Q: The target is a DUF4440 domain-containing protein from Chitinophaga: MNLTATASSMIIDFHVDIAKWFRADESLSKDQLLQYFSADFHMEGPGGNTMGLSELAAWLPVAQGSRPDIVITIDKLEVFSTFHHTLAYYEEKQEMKDKTTVRRSSAVFRMEDGKLKWWQLKEEWI

The starting nanobody, numbered sequentially along its chain, is: EVQLVESGGGLVQAGGSLRLSCVASGIGASLYFMAWYRQPPGNERDWVATIFKSLTKYADSVKGRFTVSRDNAKNTLYLQMNSLEPEDTATYYCWDQTHEIWGQGTLVTVSS

Computed backbone of the complex, before any changes:
Amino acid sequence: MNLTATASSMIIDFHVDIAKWFRADESLSKDQLLQYFSADFHMEGPGGNTMGLSELAAWLPVAQGSRPDIVITIDKLEVFSTFHHTLAYYEEKQEMKDKTTVRRSSAVFRMEDGKLKWWQLKEEWI
Amino acid sequence: EVQLVESGGGLVQAGGSLRLSCVASGIGASLYFMAWYRQPPGNERDWVATIFKSLTKYADSVKGRFTVSRDNAKNTLYLQMNSLEPEDTATYYCWDQTHEIWGQGTLVTVSS
């Protein structure tokens, strides 16, 4: 398994999927979105606000359709693998109607039962 | 579109109390995942408190002194601030995580 290529694809595919979810695409389920993440997933959003997997799962139904014109672009993606983890850095641009945000992300992936999982995420506005 | 308007800021002496309000309006407005942030003069915006469903979380610097709550009937988020200290001086903003929308802010000044 090429872990850097796998993590890169996961980052791209998840942001395609979450954008569809924000646009209320009915072809996706909550479980399909949650499968990217470790049960021990933890993230820190911009400014220090935190969320774990259970909070993400509870939020997804509220988030569905909440950003109906969103476009998400991933840029400056760099991925590195160690013996135990795969690390990624990227920028995420979110564009809606007349509003654009950009955040820098640091992500850690790890192998769980033969599958690569998103374990840690930290985001900063830029 | 969702809009947030904060109010209740002002000048208060150290040890005093103040309650901030944030009124959410517009199609899709909800108070499901909301936060308070503050921006001290000349500094970056810092997280203060979050309300998510029925769960509340606080920054260490405000634990035991600040309480976040909401009134869904009025679409209003509250921040009760007690035992105020001069370092609590900042512009306070509410944040809607779901729509990624800020309010305009309300200034709190705590004097000695």
């Amino acid at each position: 398994m090429n872990l850097t290529a796998t993590a890169s694809s996961m980052i791209i595919d998840f942001h395609v999927d979450i954008a569809k979810w924000f646009r209320a695409d009915e072809s996706l389920s909550k479980d399909q979105l949650l499968q990217y993440f470790s049960a021990d997933f933890h993230m820190e959003g911009p400014g220090g606000n935190t969320m774990g997997l259970s909070e993400l799962a509870a939020w997804l139904p509220v988030a569905q359709g909440s950003r109906p014109d969103i476009v998400i672009t991933i840029d400056k993606l760099e991925v590195f693998s160690t013996f135990h983890h795969t690390l990624a850095y990227y920028e995420e641009k979110q564009e809606m109607k007349d509003k654009t945000t950009v955040r820098r992300s640091s992500a850690v992936f790890r192998m769980e039962d033969g599958k690569l999982k998103w374990w840690q995420l930290k985001e900063e506005w830029i | 579109e969702v809009q947030l308007v904060e109010s209740g800021g002002g000048l208060v002496q150290a040890g005093g109390s103040l309650r901030l309000s944030c009124v959410a309006s517009g199609i899709g407005a909800s108070l499901y995942f909301m936060a308070w942030y503050r921006q001290p003069p000349g500094n970056e915006r810092d997280w203060v408190a979050t309300i998510f469903k029925s769960l509340t979380k606080y920054a260490d610097s405000v634990k035991g002194r600040f309480t976040v709550s909401r009134d869904n009937a009025k679409n209003t988020l509250y921040l009760q601030m007690n035992s105020l200290e001069p370092e609590d001086t900042a512009t306070y903003y509410c944040w809607d995580q779901t729509h990624e929308i800020w309010g305009q802010g309300t200034l709190v000044t705590v004097s000695s």

A: Every structure and binding outcome discussed here is computed, not measured.

Q: What do the nanobody replacements Y32D and E100D do?

A: Computed binding goes down sharply. In the starting design, Y32 in CDR1 contacts target helix residues A58 and V62, while E100 in CDR3 forms salt bridges with target R67 and R103. The variant cannot be placed reliably, so losing the ring or shortening the acid are only possible explanations.

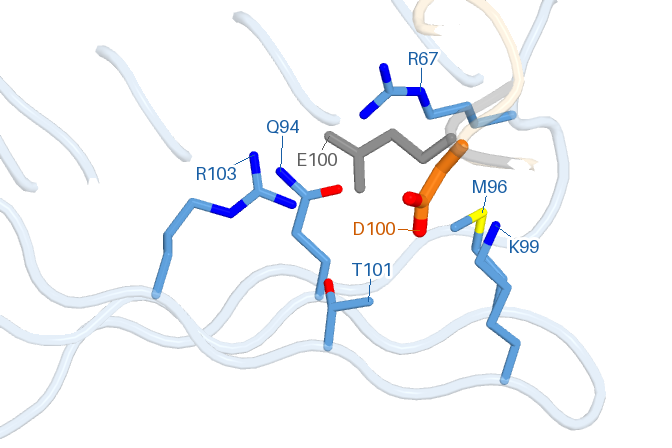
E100D overlaid on the earlier pose, with the old side chain gray, the new one orange and target residues, including R67, K99 and R103, blue. These views use one predicted model apiece and draw its polar contacts as dashes; the text goes by what most predictions agree on, which may be fewer bonds.

Q: What about L55A with T98M?

A: This variant is a far poorer predicted binder, with no dependable pose. L55 in CDR2 only grazes the target, whereas T98 in CDR3 hydrogen-bonds to target W59 and, through its backbone, R67. Methionine is longer and lacks threonine's hydroxyl, making it the likelier cause.

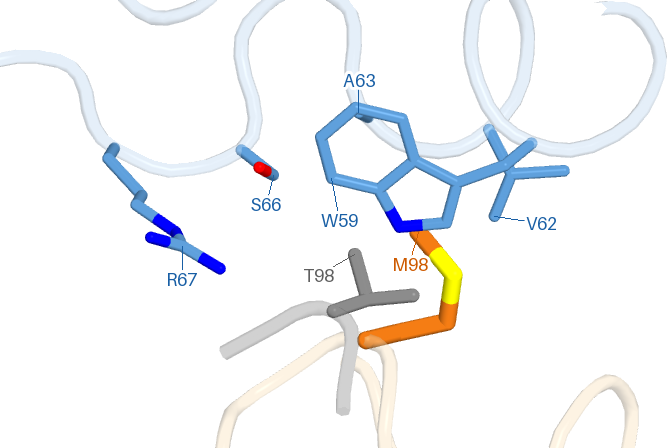
T98M beside target W59, V62 and R67.

Q: And T98F with H99Q?

A: It underperforms badly in silico. Phenylalanine puts a bulky ring where threonine bonds to target W59, and glutamine replaces a histidine resting against target S66. Crowding is plausible, but the new arrangement is too uncertain to confirm it.

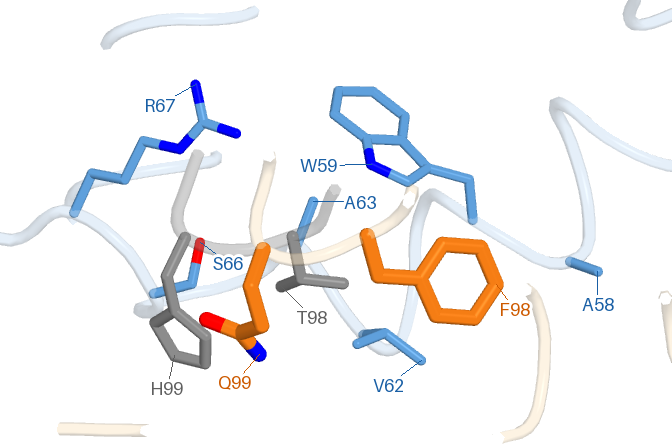
T98F and H99Q near target W59, V62 and S66.

Q: How does T50F with T98N fare?

A: It is predicted to bind much more weakly, and its placement is unresolved. Nanobody T50 in CDR2 hydrogen-bonds to target N49, which a phenylalanine side chain cannot do. Asparagine keeps position 98 polar, but may not reproduce threonine's geometry.

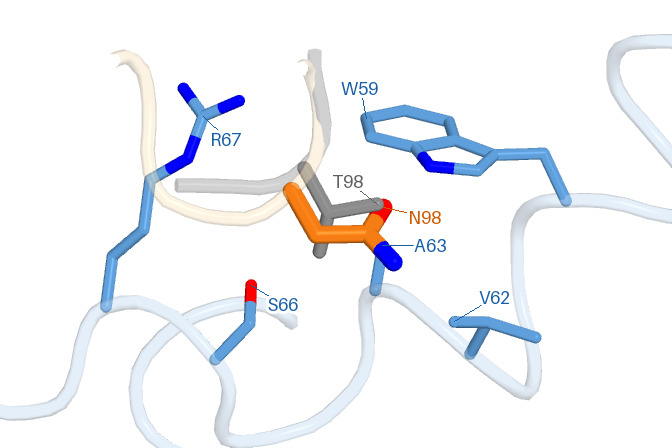
T98N overlaid on the earlier pose, near target W59 and R67.

Q: What happens with F33L and K57R?

A: Computed binding falls steeply. F33 in CDR1 lies against target M51 and W59, and K57 in CDR2 pairs with target E55. No trustworthy pose emerges, but since arginine keeps the positive charge, suspicion leans toward the missing aromatic ring.

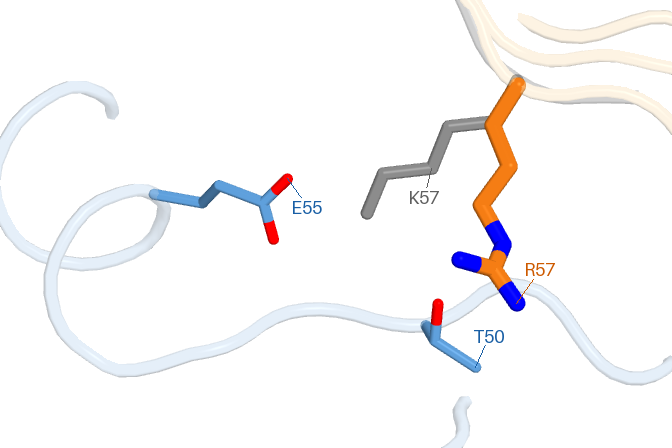
K57R overlaid on the earlier pose, near target T50 and E55.

Q: What about T50Q and L55F?

A: Predicted binding is about the same, so the starting sequence remains the working design. Q50 gives up the hydrogen bond to target N49, and F55 finds no lasting partner. Nanobody K57 gains a hydrogen bond to target T50, which may compensate.

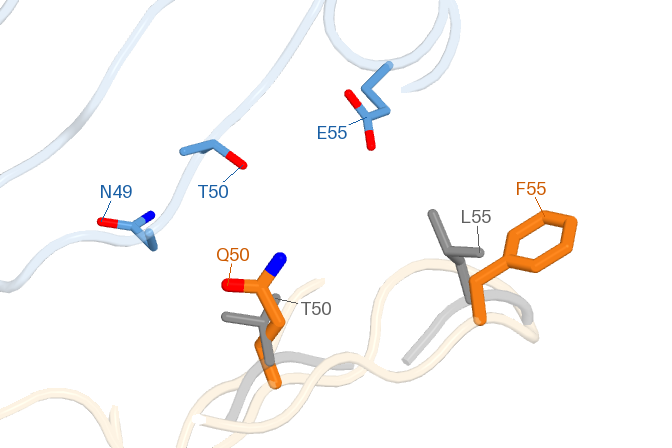
T50Q and L55F near target N49, T50 and E55.

Q: And K57N with H99R?

A: The variant performs about equally in silico and is not kept. N57 loses the salt bridge to target E55, while R99 still rests against target S66. That bridge seems dispensable here, although new packing, including nanobody T98 against target A63, may offset its loss.

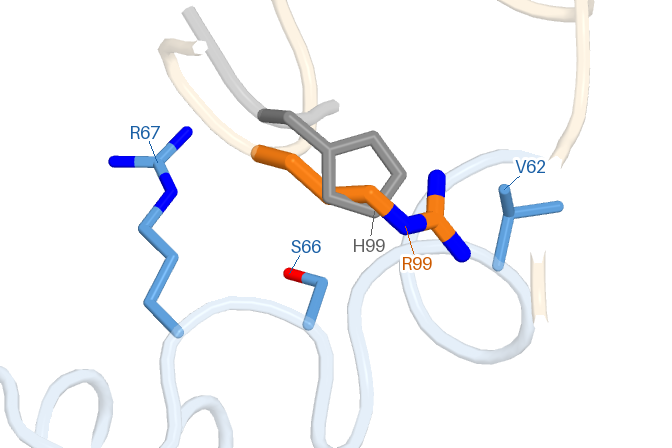
H99R near target V62, S66 and R67.

Q: What do L55R and E100N do?

A: Computed binding goes up, and both replacements enter the working design. R55 hydrogen-bonds to the backbone of target T50, where leucine offers no polar group. N100 trades the salt bridges for hydrogen bonds to target Q94 and T101, and lies against target R67 and M96. Nanobody framework residue Y37 also picks up target W125. Either replacement could account for the gain.

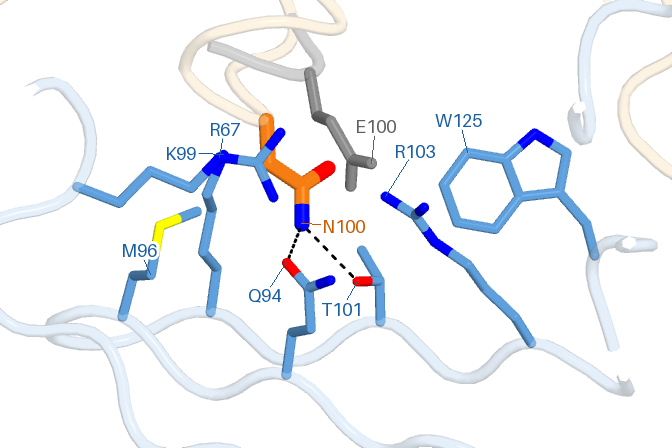
E100N among target R67, Q94, M96 and T101.

Q: How about F52M with N100D?

A: This variant is predicted to bind far more tightly and becomes the working design. In CDR2, M52 keeps phenylalanine's contact with target E55, but not those with target N49 and M51. D100 forms a salt bridge and a backbone hydrogen bond with target K99. The nanobody shifts, bringing its F33 against target A58 and V62.

The charge pair and the new seating may both help, though neither replacement is isolated. Aspartate at 100 also appears in the first variant, so that loss probably reflects Y32D or the different background.

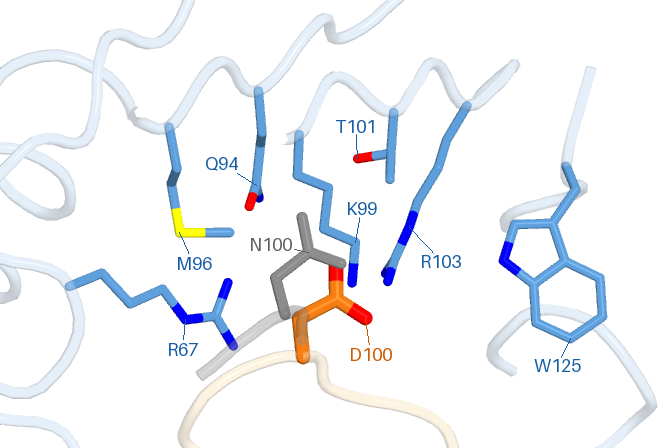
N100D among target R67, K99 and R103.

Q: What comes of Q97T with T98Q?

A: It is a much poorer predicted binder. In the working design, both CDR3 residues touch target W59 and make backbone hydrogen bonds to target R67. Swapping the long and short side chains may spoil that fit, but there is no reliable pose to inspect.

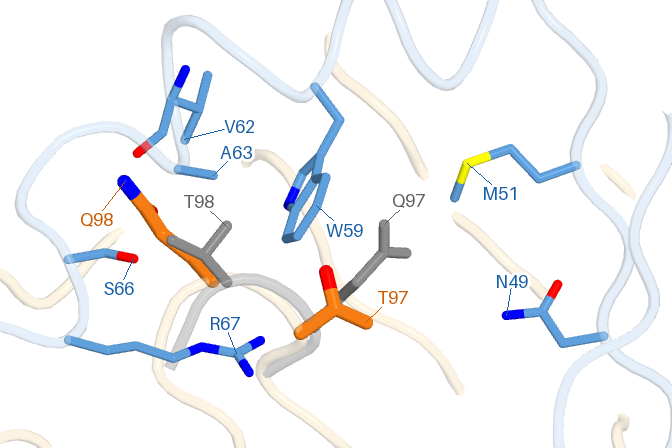
Q97T and T98Q overlaid on the earlier pose, near target W59, V62 and R67.

Q: And F33A with D100L?

A: Computed binding drops a long way. Alanine loses the ring's contacts with target A58, W59 and V62. Leucine lies against target R67, Q94 and M96 but cannot form the salt bridge to target K99. The nanobody shifts and its Y32 meets the helix, apparently without making up the difference.

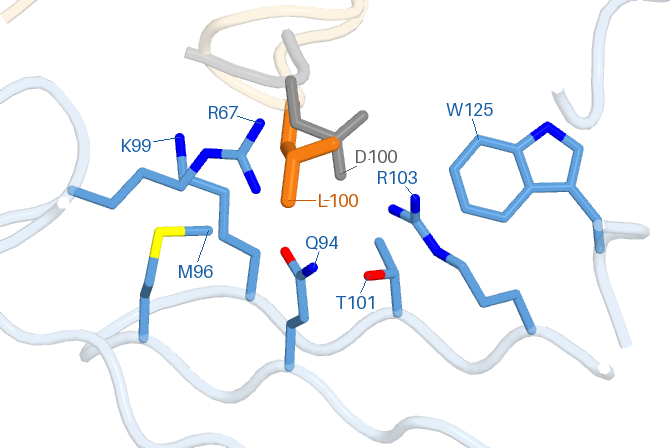
D100L among target R67, Q94, M96 and K99.

Q: What about T50N and Q97W?

A: The variant underperforms the working design in silico. N50 preserves the hydrogen bond to target N49, while W97 retains the contacts with target W59 and R67 and adds target M51. These contacts do not explain the decline.

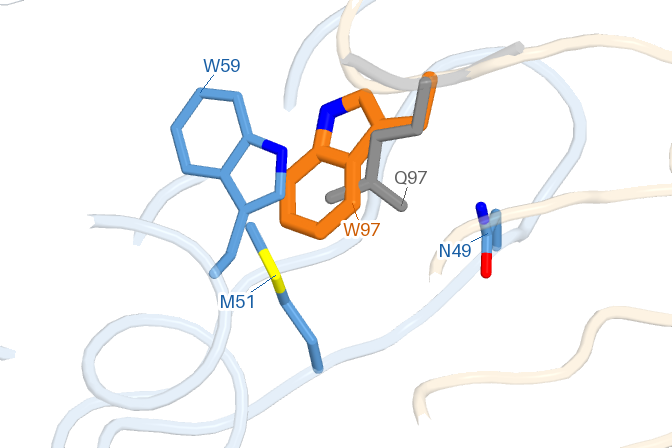
Q97W near target N49, M51 and W59.

Q: How does F33D with K57N fare?

A: It is predicted to bind far more weakly, with no settled placement. Aspartate puts a charge where the ring covers a largely nonpolar patch, which is probably costly. K57N appears in an earlier neutral variant, but K57 now bonds to both target T50 and E55, so its loss may matter too.

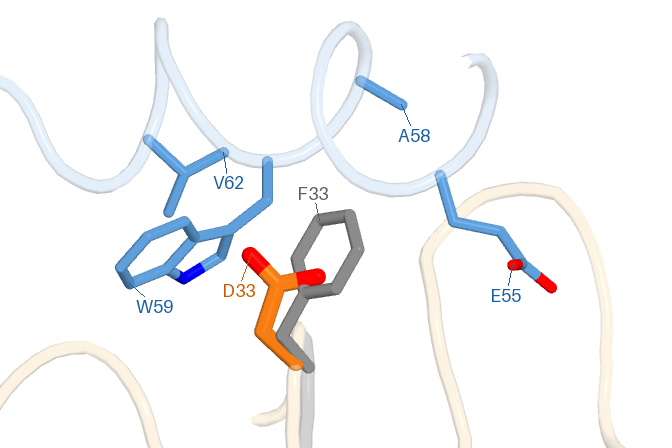
F33D overlaid on the earlier pose, near target A58, W59 and V62.

Q: And F33Q with H99Y?

A: Computed binding goes down heavily, and the pose is uncertain. Glutamine is uncharged, yet likely a poor substitute for a flat hydrophobic ring on the target helix. The larger tyrosine beside target S66 could also contribute.

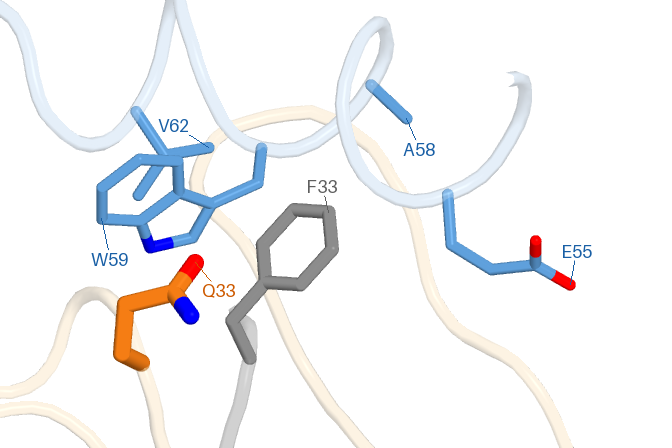
F33Q near target A58, W59 and V62.

Q: What do F33S and T98L do?

A: They make a far poorer predicted binder. S33 has no consistent contact with the target. L98 keeps the backbone bonds to target S66 and R67 and nestles against target W59, V62 and A63, but loses the hydrogen bond to that tryptophan. Its packing apparently cannot offset the combined losses.

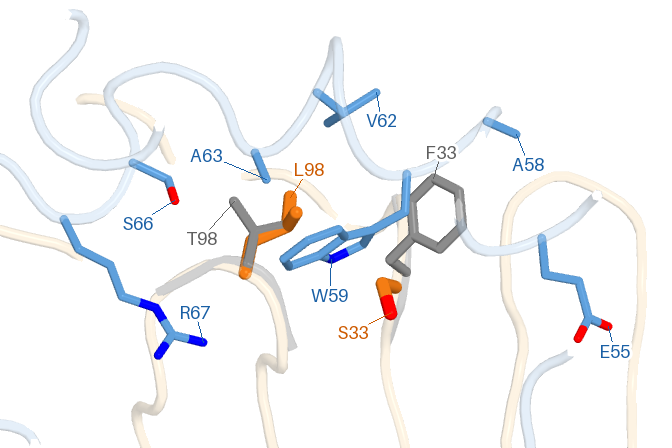
F33S and T98L near target W59, V62 and A63.

Q: What about F33V with I101H?

A: This variant underperforms by a wide margin in silico. Valine touches target N49 instead of the helix, and nanobody W47 loses its hydrogen bonds to target G47 and N49. Position 101 in CDR3 only brushes target K99 either way, which suggests that a small hydrophobic residue at 33 is insufficient.

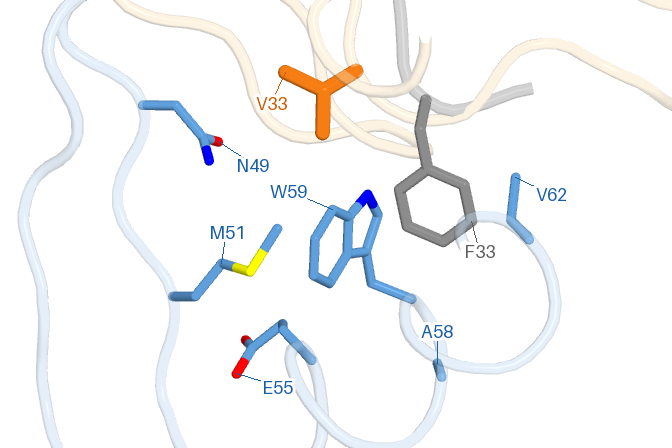
F33V near target N49, A58, W59 and V62.

Q: And Q97M with D100E?

A: Computed binding goes down. M97 keeps the backbone bond to target R67 but leans on target M51 instead of W59. The longer E100 forms salt bridges with target R67 and R103 instead of K99, and nanobody T98 loses its backbone bond to target S66. The loop may fit less well despite the new charge pairs.

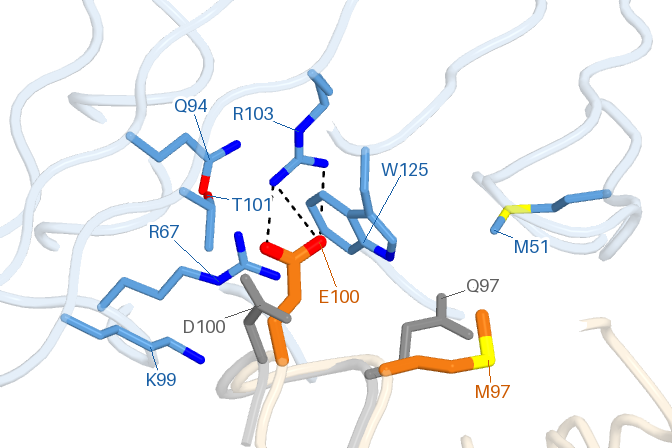
D100E and Q97M near target M51, R67, K99 and R103.

Q: What happens with T98N and D100N?

A: The variant is predicted to bind much more weakly and cannot be positioned with confidence. It alters the residue bonded to target W59 and removes the charge facing target K99. An earlier working design accommodates N100, so T98N may be what unsettles the pose, though both could weaken predicted binding.

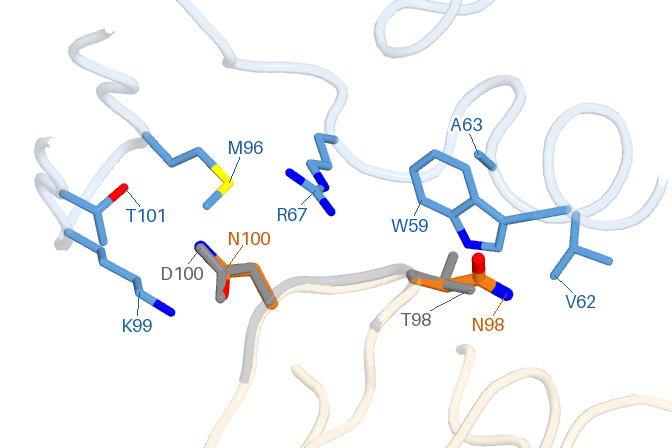
T98N and D100N overlaid on the earlier pose, near target W59, R67 and K99.

Q: Which design comes out best overall?

A: The one carrying F52M, L55R and E100D relative to the start, which it far outperforms in silico, with a confidently modelled interface: EVQLVESGGGLVQAGGSLRLSCVASGIGASLYFMAWYRQPPGNERDWVATIMKSRTKYADSVKGRFTVSRDNAKNTLYLQMNSLEPEDTATYYCWDQTHDIWGQGTLVTVSS

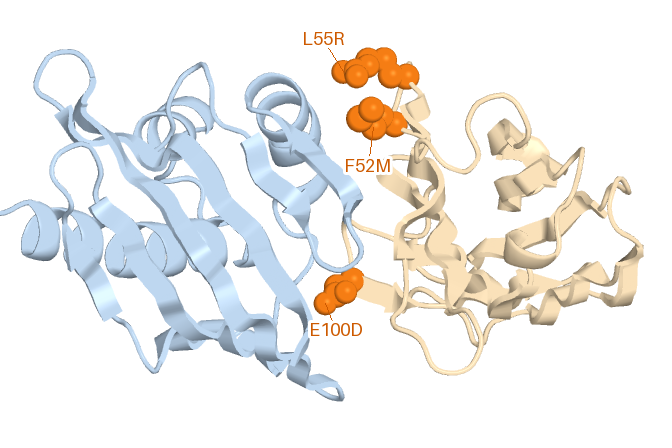
The final complex, with the target pale blue, the nanobody pale orange and the side chains changed by F52M, L55R and E100D as orange spheres.

Q: What does this target want from a binder?

A: The predictions favor phenylalanine at nanobody position 33, covering target A58, W59 and V62. Beside it, they favor Q97 and the small, hydroxyl-bearing T98, which engage target W59 while their backbone bonds to the adjoining target loop. At position 100, the best design has a short acid paired with target K99, introduced together with the flexible M52.

In CDR2, the positive R55 and K57 pair with target E55, although K57 seems replaceable in the starting design. Nanobody T50 and framework W47 hydrogen-bond to target N49, and framework W102 rests on target W125.

The predictions argue against smaller or polar residues at 33 and against replacing T98. Every such variant is a far poorer predicted binder, though each carries a second replacement. Variants replacing Q97 also lose computed binding, even with added packing or salt bridges, so the predictions favor preserving the fit around target W59 over simply adding contacts.